# Fitting a minibinder to sigma-24

A binding site that mixes hydrocarbon with charge poses a double problem: the binder must cover nonpolar side chains without stripping nearby ions of water or partners. The target here, RNA polymerase subunit sigma-24 from Betaproteobacteria, presents such a site, with leucines and valines lying among arginines and carboxylates on a largely helical surface.

Target sequence: MDYFHELHKRTAVRREVQRLRPAMYRVACGWCHDPSLADDLVQEAVEKALRNAGQARDPERLQGWLYSILANCLRDHYRAVHVHEDVDALGESLEDGGAGPEELCSRGQTGRQVRRAVSRLPLGQRQVLILVDLEECSYAEVGEALRIPLGTVMSRLCRARATLRAALAAGLLAERTTRLRSVK

Starting minibinder, 72 residues: MRRRRRRRRRRGSNSFFRQIVDYAADIIQDAASSGRSISPRALSKARKLINGDVASTDEAFDLLFQIVFLLF

A model of the two together, with the target as the first chain:
Amino acid sequence: MDYFHELHKRTAVRREVQRLRPAMYRVACGWCHDPSLADDLVQEAVEKALRNAGQARDPERLQGWLYSILANCLRDHYRAVHVHEDVDALGESLEDGGAGPEELCSRGQTGRQVRRAVSRLPLGQRQVLILVDLEECSYAEVGEALRIPLGTVMSRLCRARATLRAALAAGLLAERTTRLRSVK
Amino acid sequence: MRRRRRRRRRRGSNSFFRQIVDYAADIIQDAASSGRSISPRALSKARKLINGDVASTDEAFDLLFQIVFLLF
Repeated sequence: MDYFHELHKRTAVRREVQRLRPAMYRVACGWCHDPSLADDLVQEAVEKALRNAGQARDPERLQGWLYSILANCLRDHYRAVHVHEDVDALGESLEDGGAGPEELCSRGQTGRQVRRAVSRLPLGQRQVLILVDLEECSYAEVGEALRIPLGTVMSRLCRARATLRAALAAGLLAERTTRLRSVK
Repeated sequence: MRRRRRRRRRRGSNSFFRQIVDYAADIIQDAASSGRSISPRALSKARKLINGDVASTDEAFDLLFQIVFLLF
């Protein structure tokens, strides 16, 4: 292997990291619902990707490879958190326990209910949902990134979507009912 | 004038669909009015939903989720 091949490989990874970094941040935020943690995870994943650029086998599959590194970073974080924190607190710590003043006030009420519903999804469903629906990754790409069979990608996506549809329908109905009652 | 009774089943198609579309339009307008940059992906999904380019109410809900996450 010559030096110019390795240089082109590292350049390709650096370019893809720069291009994909905003999406990696959105994905991390969707997975963990903690902007500070999301920023740390993305920074760690970027550093790992640049350090391990020689392990990127296919320039056309760099996106899935980067998401796999990000998923590993999150998994490692949760393993450390499980040693020191309650498992039930993970992914549910963002729940505010009900309707707050902001939830009752504006069009943002349904948006906050959607965020809460996503945060209550099991992590595996949340990870699939965010990669497929937010970043439009193929099912095969998600399966490689998360190291799960294609059938598991499809079933987790189906369950996640059903949960979110139920939450959205309930939120929209509640918003309509709240408006009628508050006018009276 | 008698119409087919199952045309435009409204269980999740008419009333919820319009509510989904109206909500999506409102959050896009609010984001634009506040000077926030709206990603091309969010705009593309919003355009698809608002134009009615969806096969079902389920797809409309799925698009609304995606728009909300891309904005917030």

The structures and binding effects described here come from computation, not measurement. Each mutant is compared with its parent, the best design so far, and all substitutions are in the binder.

1. After K45L and F72L, the binder is predicted to show a large loss in affinity. In the parent, K45 on helix 2 forms a salt bridge with target E136 and a hydrogen bond to the backbone of target D133, while the backbone of the terminal F72 bonds to target R115. Leucine cannot supply the lysine's polar interactions, but the mutant cannot be placed reliably on the target, and neither substitution can be blamed alone.

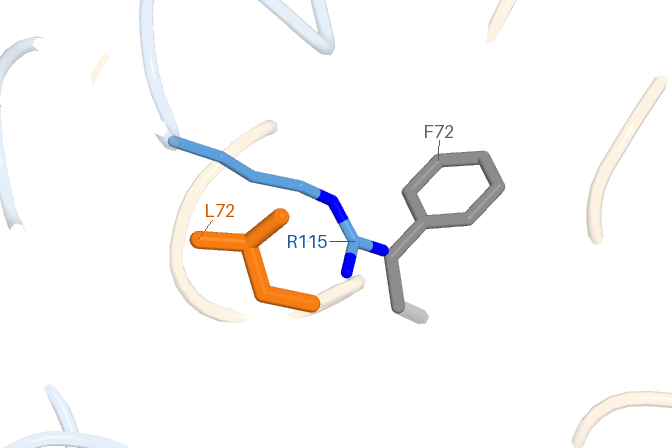
F72L beside target R115, with the old side chain gray, the new one orange and target residues blue. Only one of the repeated predictions is pictured each time, with dashes for its possible hydrogen bonds; some don't hold up in repeat predictions, and the text doesn't count them.

2. Introduced into this binder, F72Q is a predicted improvement for binding. The backbone hydrogen bond to target R115 gives way to a glancing contact, so the contacts do not explain the gain. A polar amide may simply suit this chain end better than a hydrophobic ring. The mutant becomes the parent.

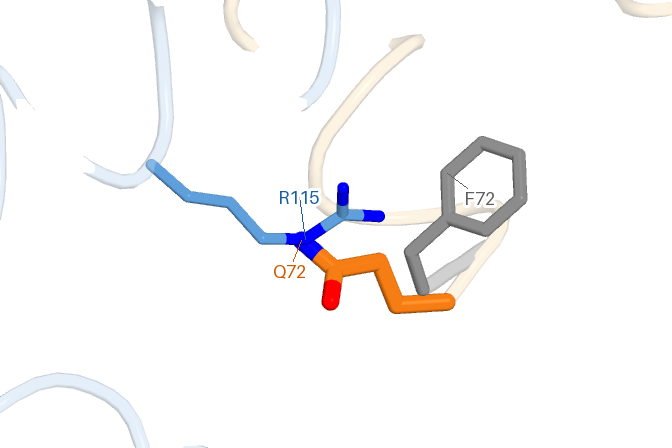
F72Q beside target R115.

3. The F65L variant is expected to lose much of its affinity. On helix 3, F65 rests against target V114, V118, L129 and L164, of which leucine reaches only L164. The smaller side chain probably leaves this hydrophobic patch poorly filled, and new contacts elsewhere do not compensate.

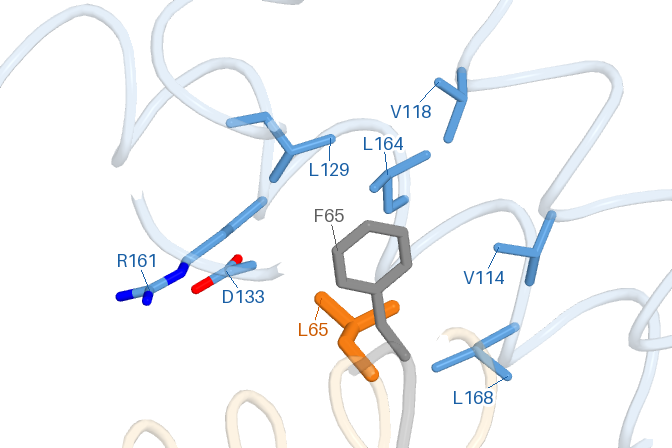
F65L among target V114, V118, L129 and L164.

4. After V68I, the binder shows a computed gain in affinity. The valine, on helix 3, grazes target G111, whereas isoleucine lightly meets target V114 and L168. Its extra carbon may improve the fit to this nonpolar surface, although the contacts remain faint. V68I joins F72Q in the parent.

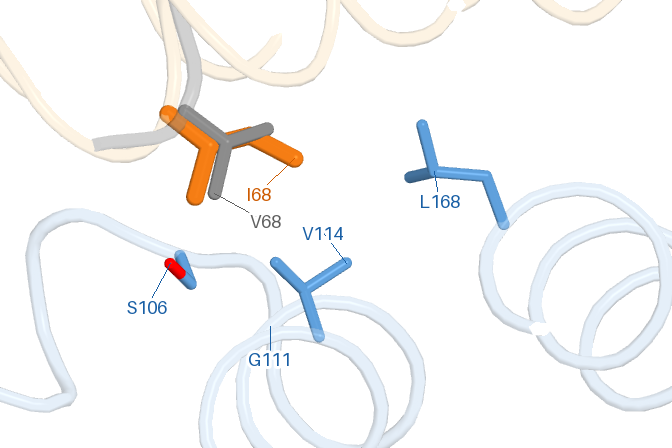
V68I near target G111, V114 and L168.

5. Introduced together, D30G and D62G are a major predicted setback. On helix 1, D30 pairs with target R107, and on helix 3, D62 pairs with target R161 and R165. Glycine removes these salt bridges, and its flexibility may also loosen the helices. The cost cannot be divided between the two positions.

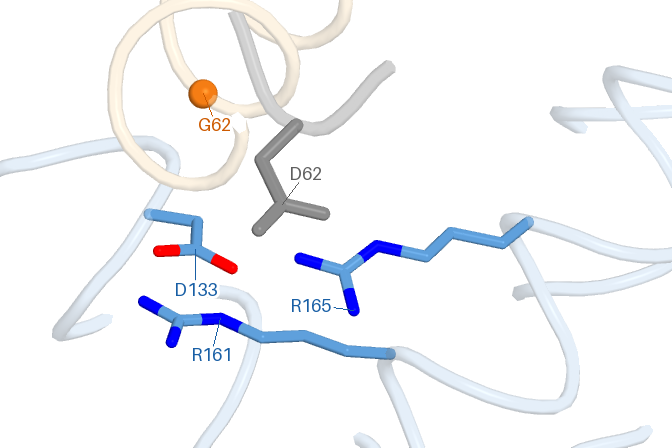
D62G with target D133, R161 and R165.

6. The R36M variant is expected to keep about the affinity of the parent. Neither arginine nor methionine makes lasting contact with the target from this loop, which plausibly explains the indifference. The parent retains R36.

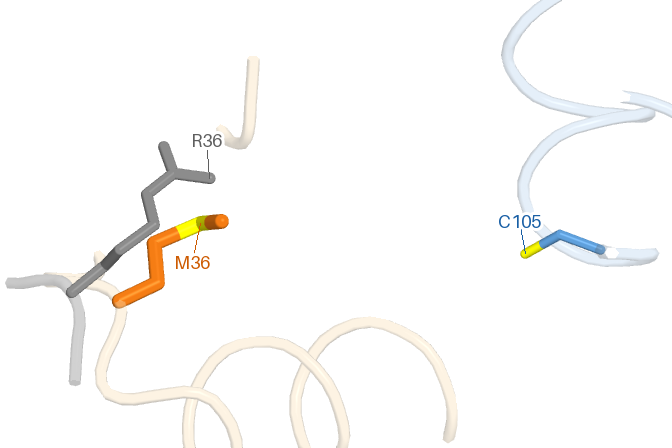
R36M with target C105.

7. After D58N, the binder shows approximate parity with the parent in predicted affinity. On helix 3, D58 both lies against target R165 and forms a salt bridge with it. Asparagine, similar in shape but neutral, preserves only the packing, so this ion pair appears to contribute little. The substitution is not carried forward.

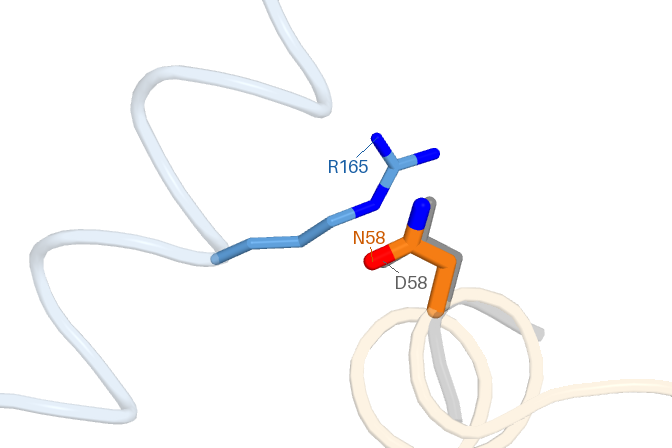
D58N beside target R165.

8. Introduced into helix 3, F69Y is a neutral change for modelled binding. Both rings contact target I130 and L134, and tyrosine exchanges a contact with target G30 for one with V118. The site seems to tolerate the hydroxyl without rewarding it, and F69 stays.

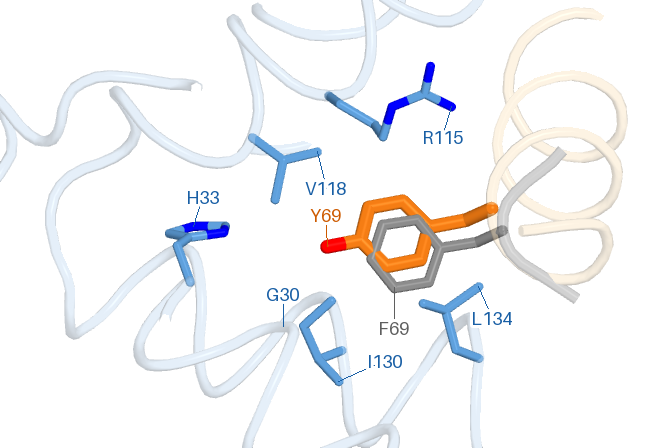
F69Y among target G30, V118, I130 and L134.

9. The D62F variant is predicted to lose affinity sharply. Phenylalanine settles against target D133 but gives up the salt bridges to target R161 and R165. This single substitution shows that position 62 matters independently of position 30. Since both mutants lacking D62 fare badly, its carboxylate is probably what these arginines require.

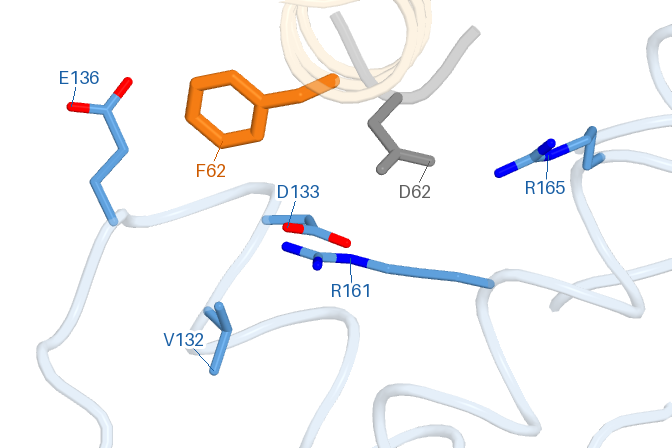
D62F with target D133, R161 and R165.

10. After Q72L, the binder shows a loss in computed affinity. In the parent, Q72 has no persistent target contact, and leucine only brushes target R115, so the contacts offer little explanation. Glutamine now outperforms both phenylalanine and leucine, consistent with a preference for a polar terminus, and it is retained.

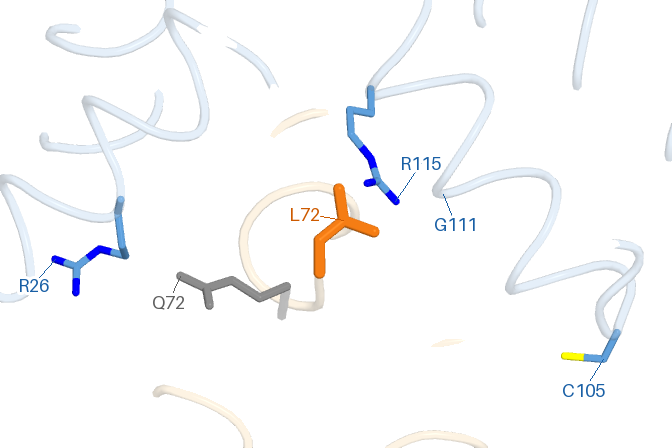
Q72L with target R26, C105, G111 and R115.

11. Introduced as a pair, Y23M and L71F are a severe setback for predicted binding. On helix 1, Y23 hydrogen-bonds to the backbone of target R107 and lies against target R107, T110, L172 and E175. Methionine keeps only the T110 and L172 contacts. Binder position 71, on helix 3, makes no sustained contact with either side chain, so suspicion falls on Y23M, although the pair does not isolate it.

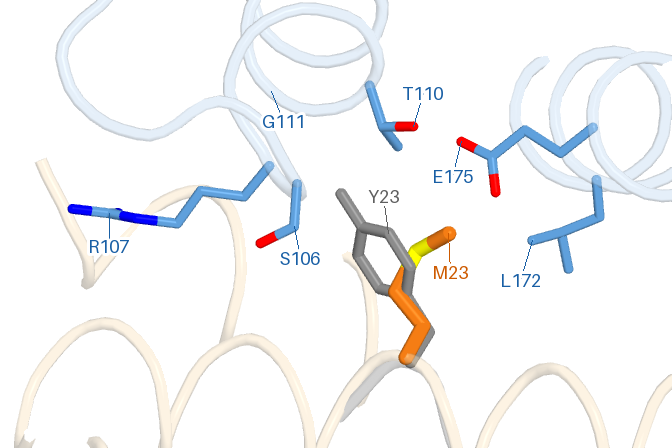
Y23M among target R107, T110, L172 and E175.

12. The Y23I variant is expected to lose a great deal of affinity. Isoleucine contacts only target T110 and cannot make the hydrogen bond. As in the preceding mutant, binder L64 also loses touch with target L168. Replacing tyrosine is thus enough to cause a large predicted loss, probably because both its reach and its hydroxyl are useful. Y23 stays.

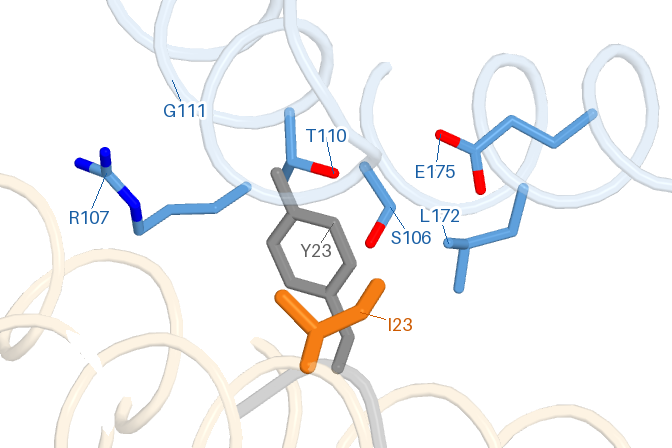
Y23I among target R107, T110, L172 and E175.

13. After K45R and F65W, the binder shows a gain in predicted affinity. Arginine keeps the salt bridge to target E136 and adds hydrogen bonds to the backbone of target D133 and L134, as suits a guanidinium group rich in donors. Tryptophan retains target L129, L134 and L164 while trading V114 and V118 for D133 and L168. Binder I68 now packs against target V114, and binder L70 against target L134. Better hydrogen bonding, fuller packing or both could account for the gain, and both substitutions enter the parent.

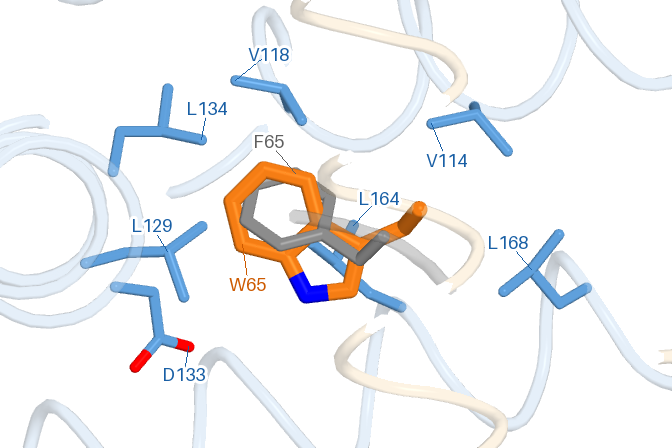
F65W among target V114, V118, L129, D133, L134, L164 and L168.

14. Introduced into helix 3, F61M and L64W are a computed setback for binding. Methionine keeps the contacts of F61 with target R165 and A169 but loses L168. Tryptophan keeps the contact of L64 with target L168 and extends to T110 and L172, the very residues that binder Y23 ceases to touch. The indole may therefore crowd the tyrosine, though removal of the ring at position 61 could also be responsible. Neither substitution is kept.

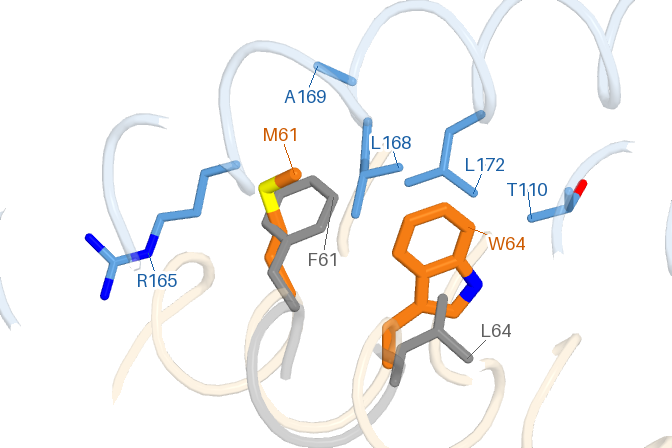
F61M and L64W with target T110, R165, L168, A169 and L172.

15. The variant carrying F16L and Q66M is predicted roughly to match the parent's affinity. On helix 1, F16 rests on target A169 and L172, while leucine merely skims L172. On helix 3, methionine contacts target D133 and L134 just as glutamine does. Both changes may be mild, or their effects may cancel. The parent is unchanged.

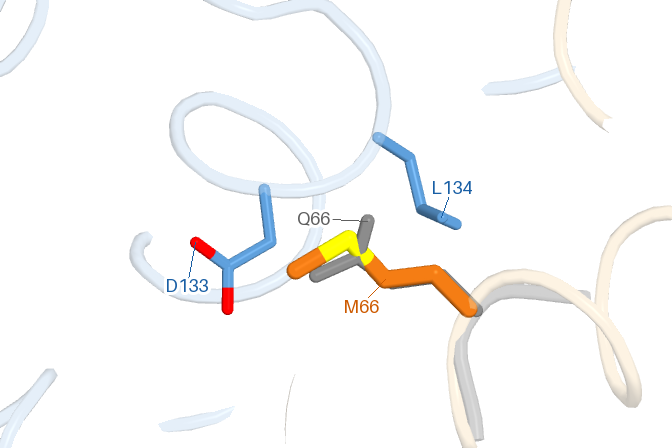
Q66M beside target D133 and L134.

16. After F16R and R45S, the binder shows a loss in modelled affinity. R16 retains only a faint contact with target A169, and the short S45 gives up the salt bridge to target E136 and the hydrogen bonds to the backbone of target D133 and L134. Binder R41 switches its salt bridge from target E135 to E136, apparently without making up the difference. Either substitution could contribute, and both are discarded.

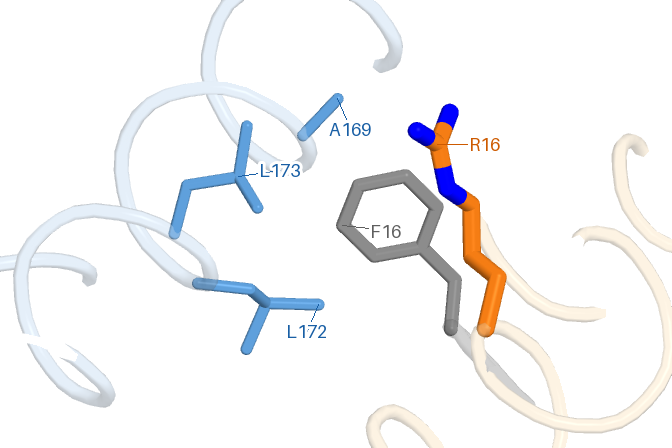
F16R near target A169, L172 and L173.

The best design is mutant 13, which carries K45R, F65W, V68I and F72Q. It is predicted to bind far better than the starting minibinder, and its interface is modelled with confidence.

Final sequence: MRRRRRRRRRRGSNSFFRQIVDYAADIIQDAASSGRSISPRALSRARKLINGDVASTDEAFDLLWQIIFLLQ

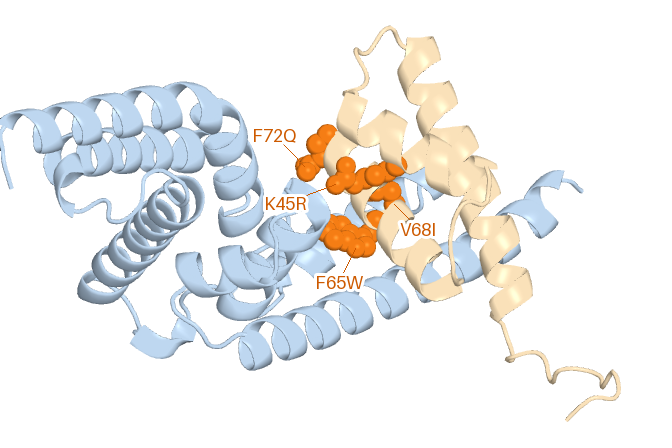
The final complex, with the target pale blue, the binder pale orange and the side chains that differ from the start as orange spheres.

The predictions favor a binder whose helix 3 covers the target's hydrophobic patch with a large aromatic at position 65 and isoleucine at 68, flanked by F61, L64 and either phenylalanine or tyrosine at 69. Around this core they favor specific polar partners: tyrosine at 23 reaching target T110 and L172, aspartate at 62 facing target R161 and R165, and a long basic side chain at 45 facing target E136. The best combination tested pairs R45 with W65 and ends the chain with a polar glutamine. Charge at binder positions 36 and 58 appears dispensable.

The changes to avoid, on these predictions, are shrinking residue 65, replacing Y23 with an aliphatic side chain, removing the carboxylate at 62 and making residue 72 hydrophobic. Added bulk at 64 and loss of charge at 30 or 45 also call for caution, although each is tested only alongside another substitution.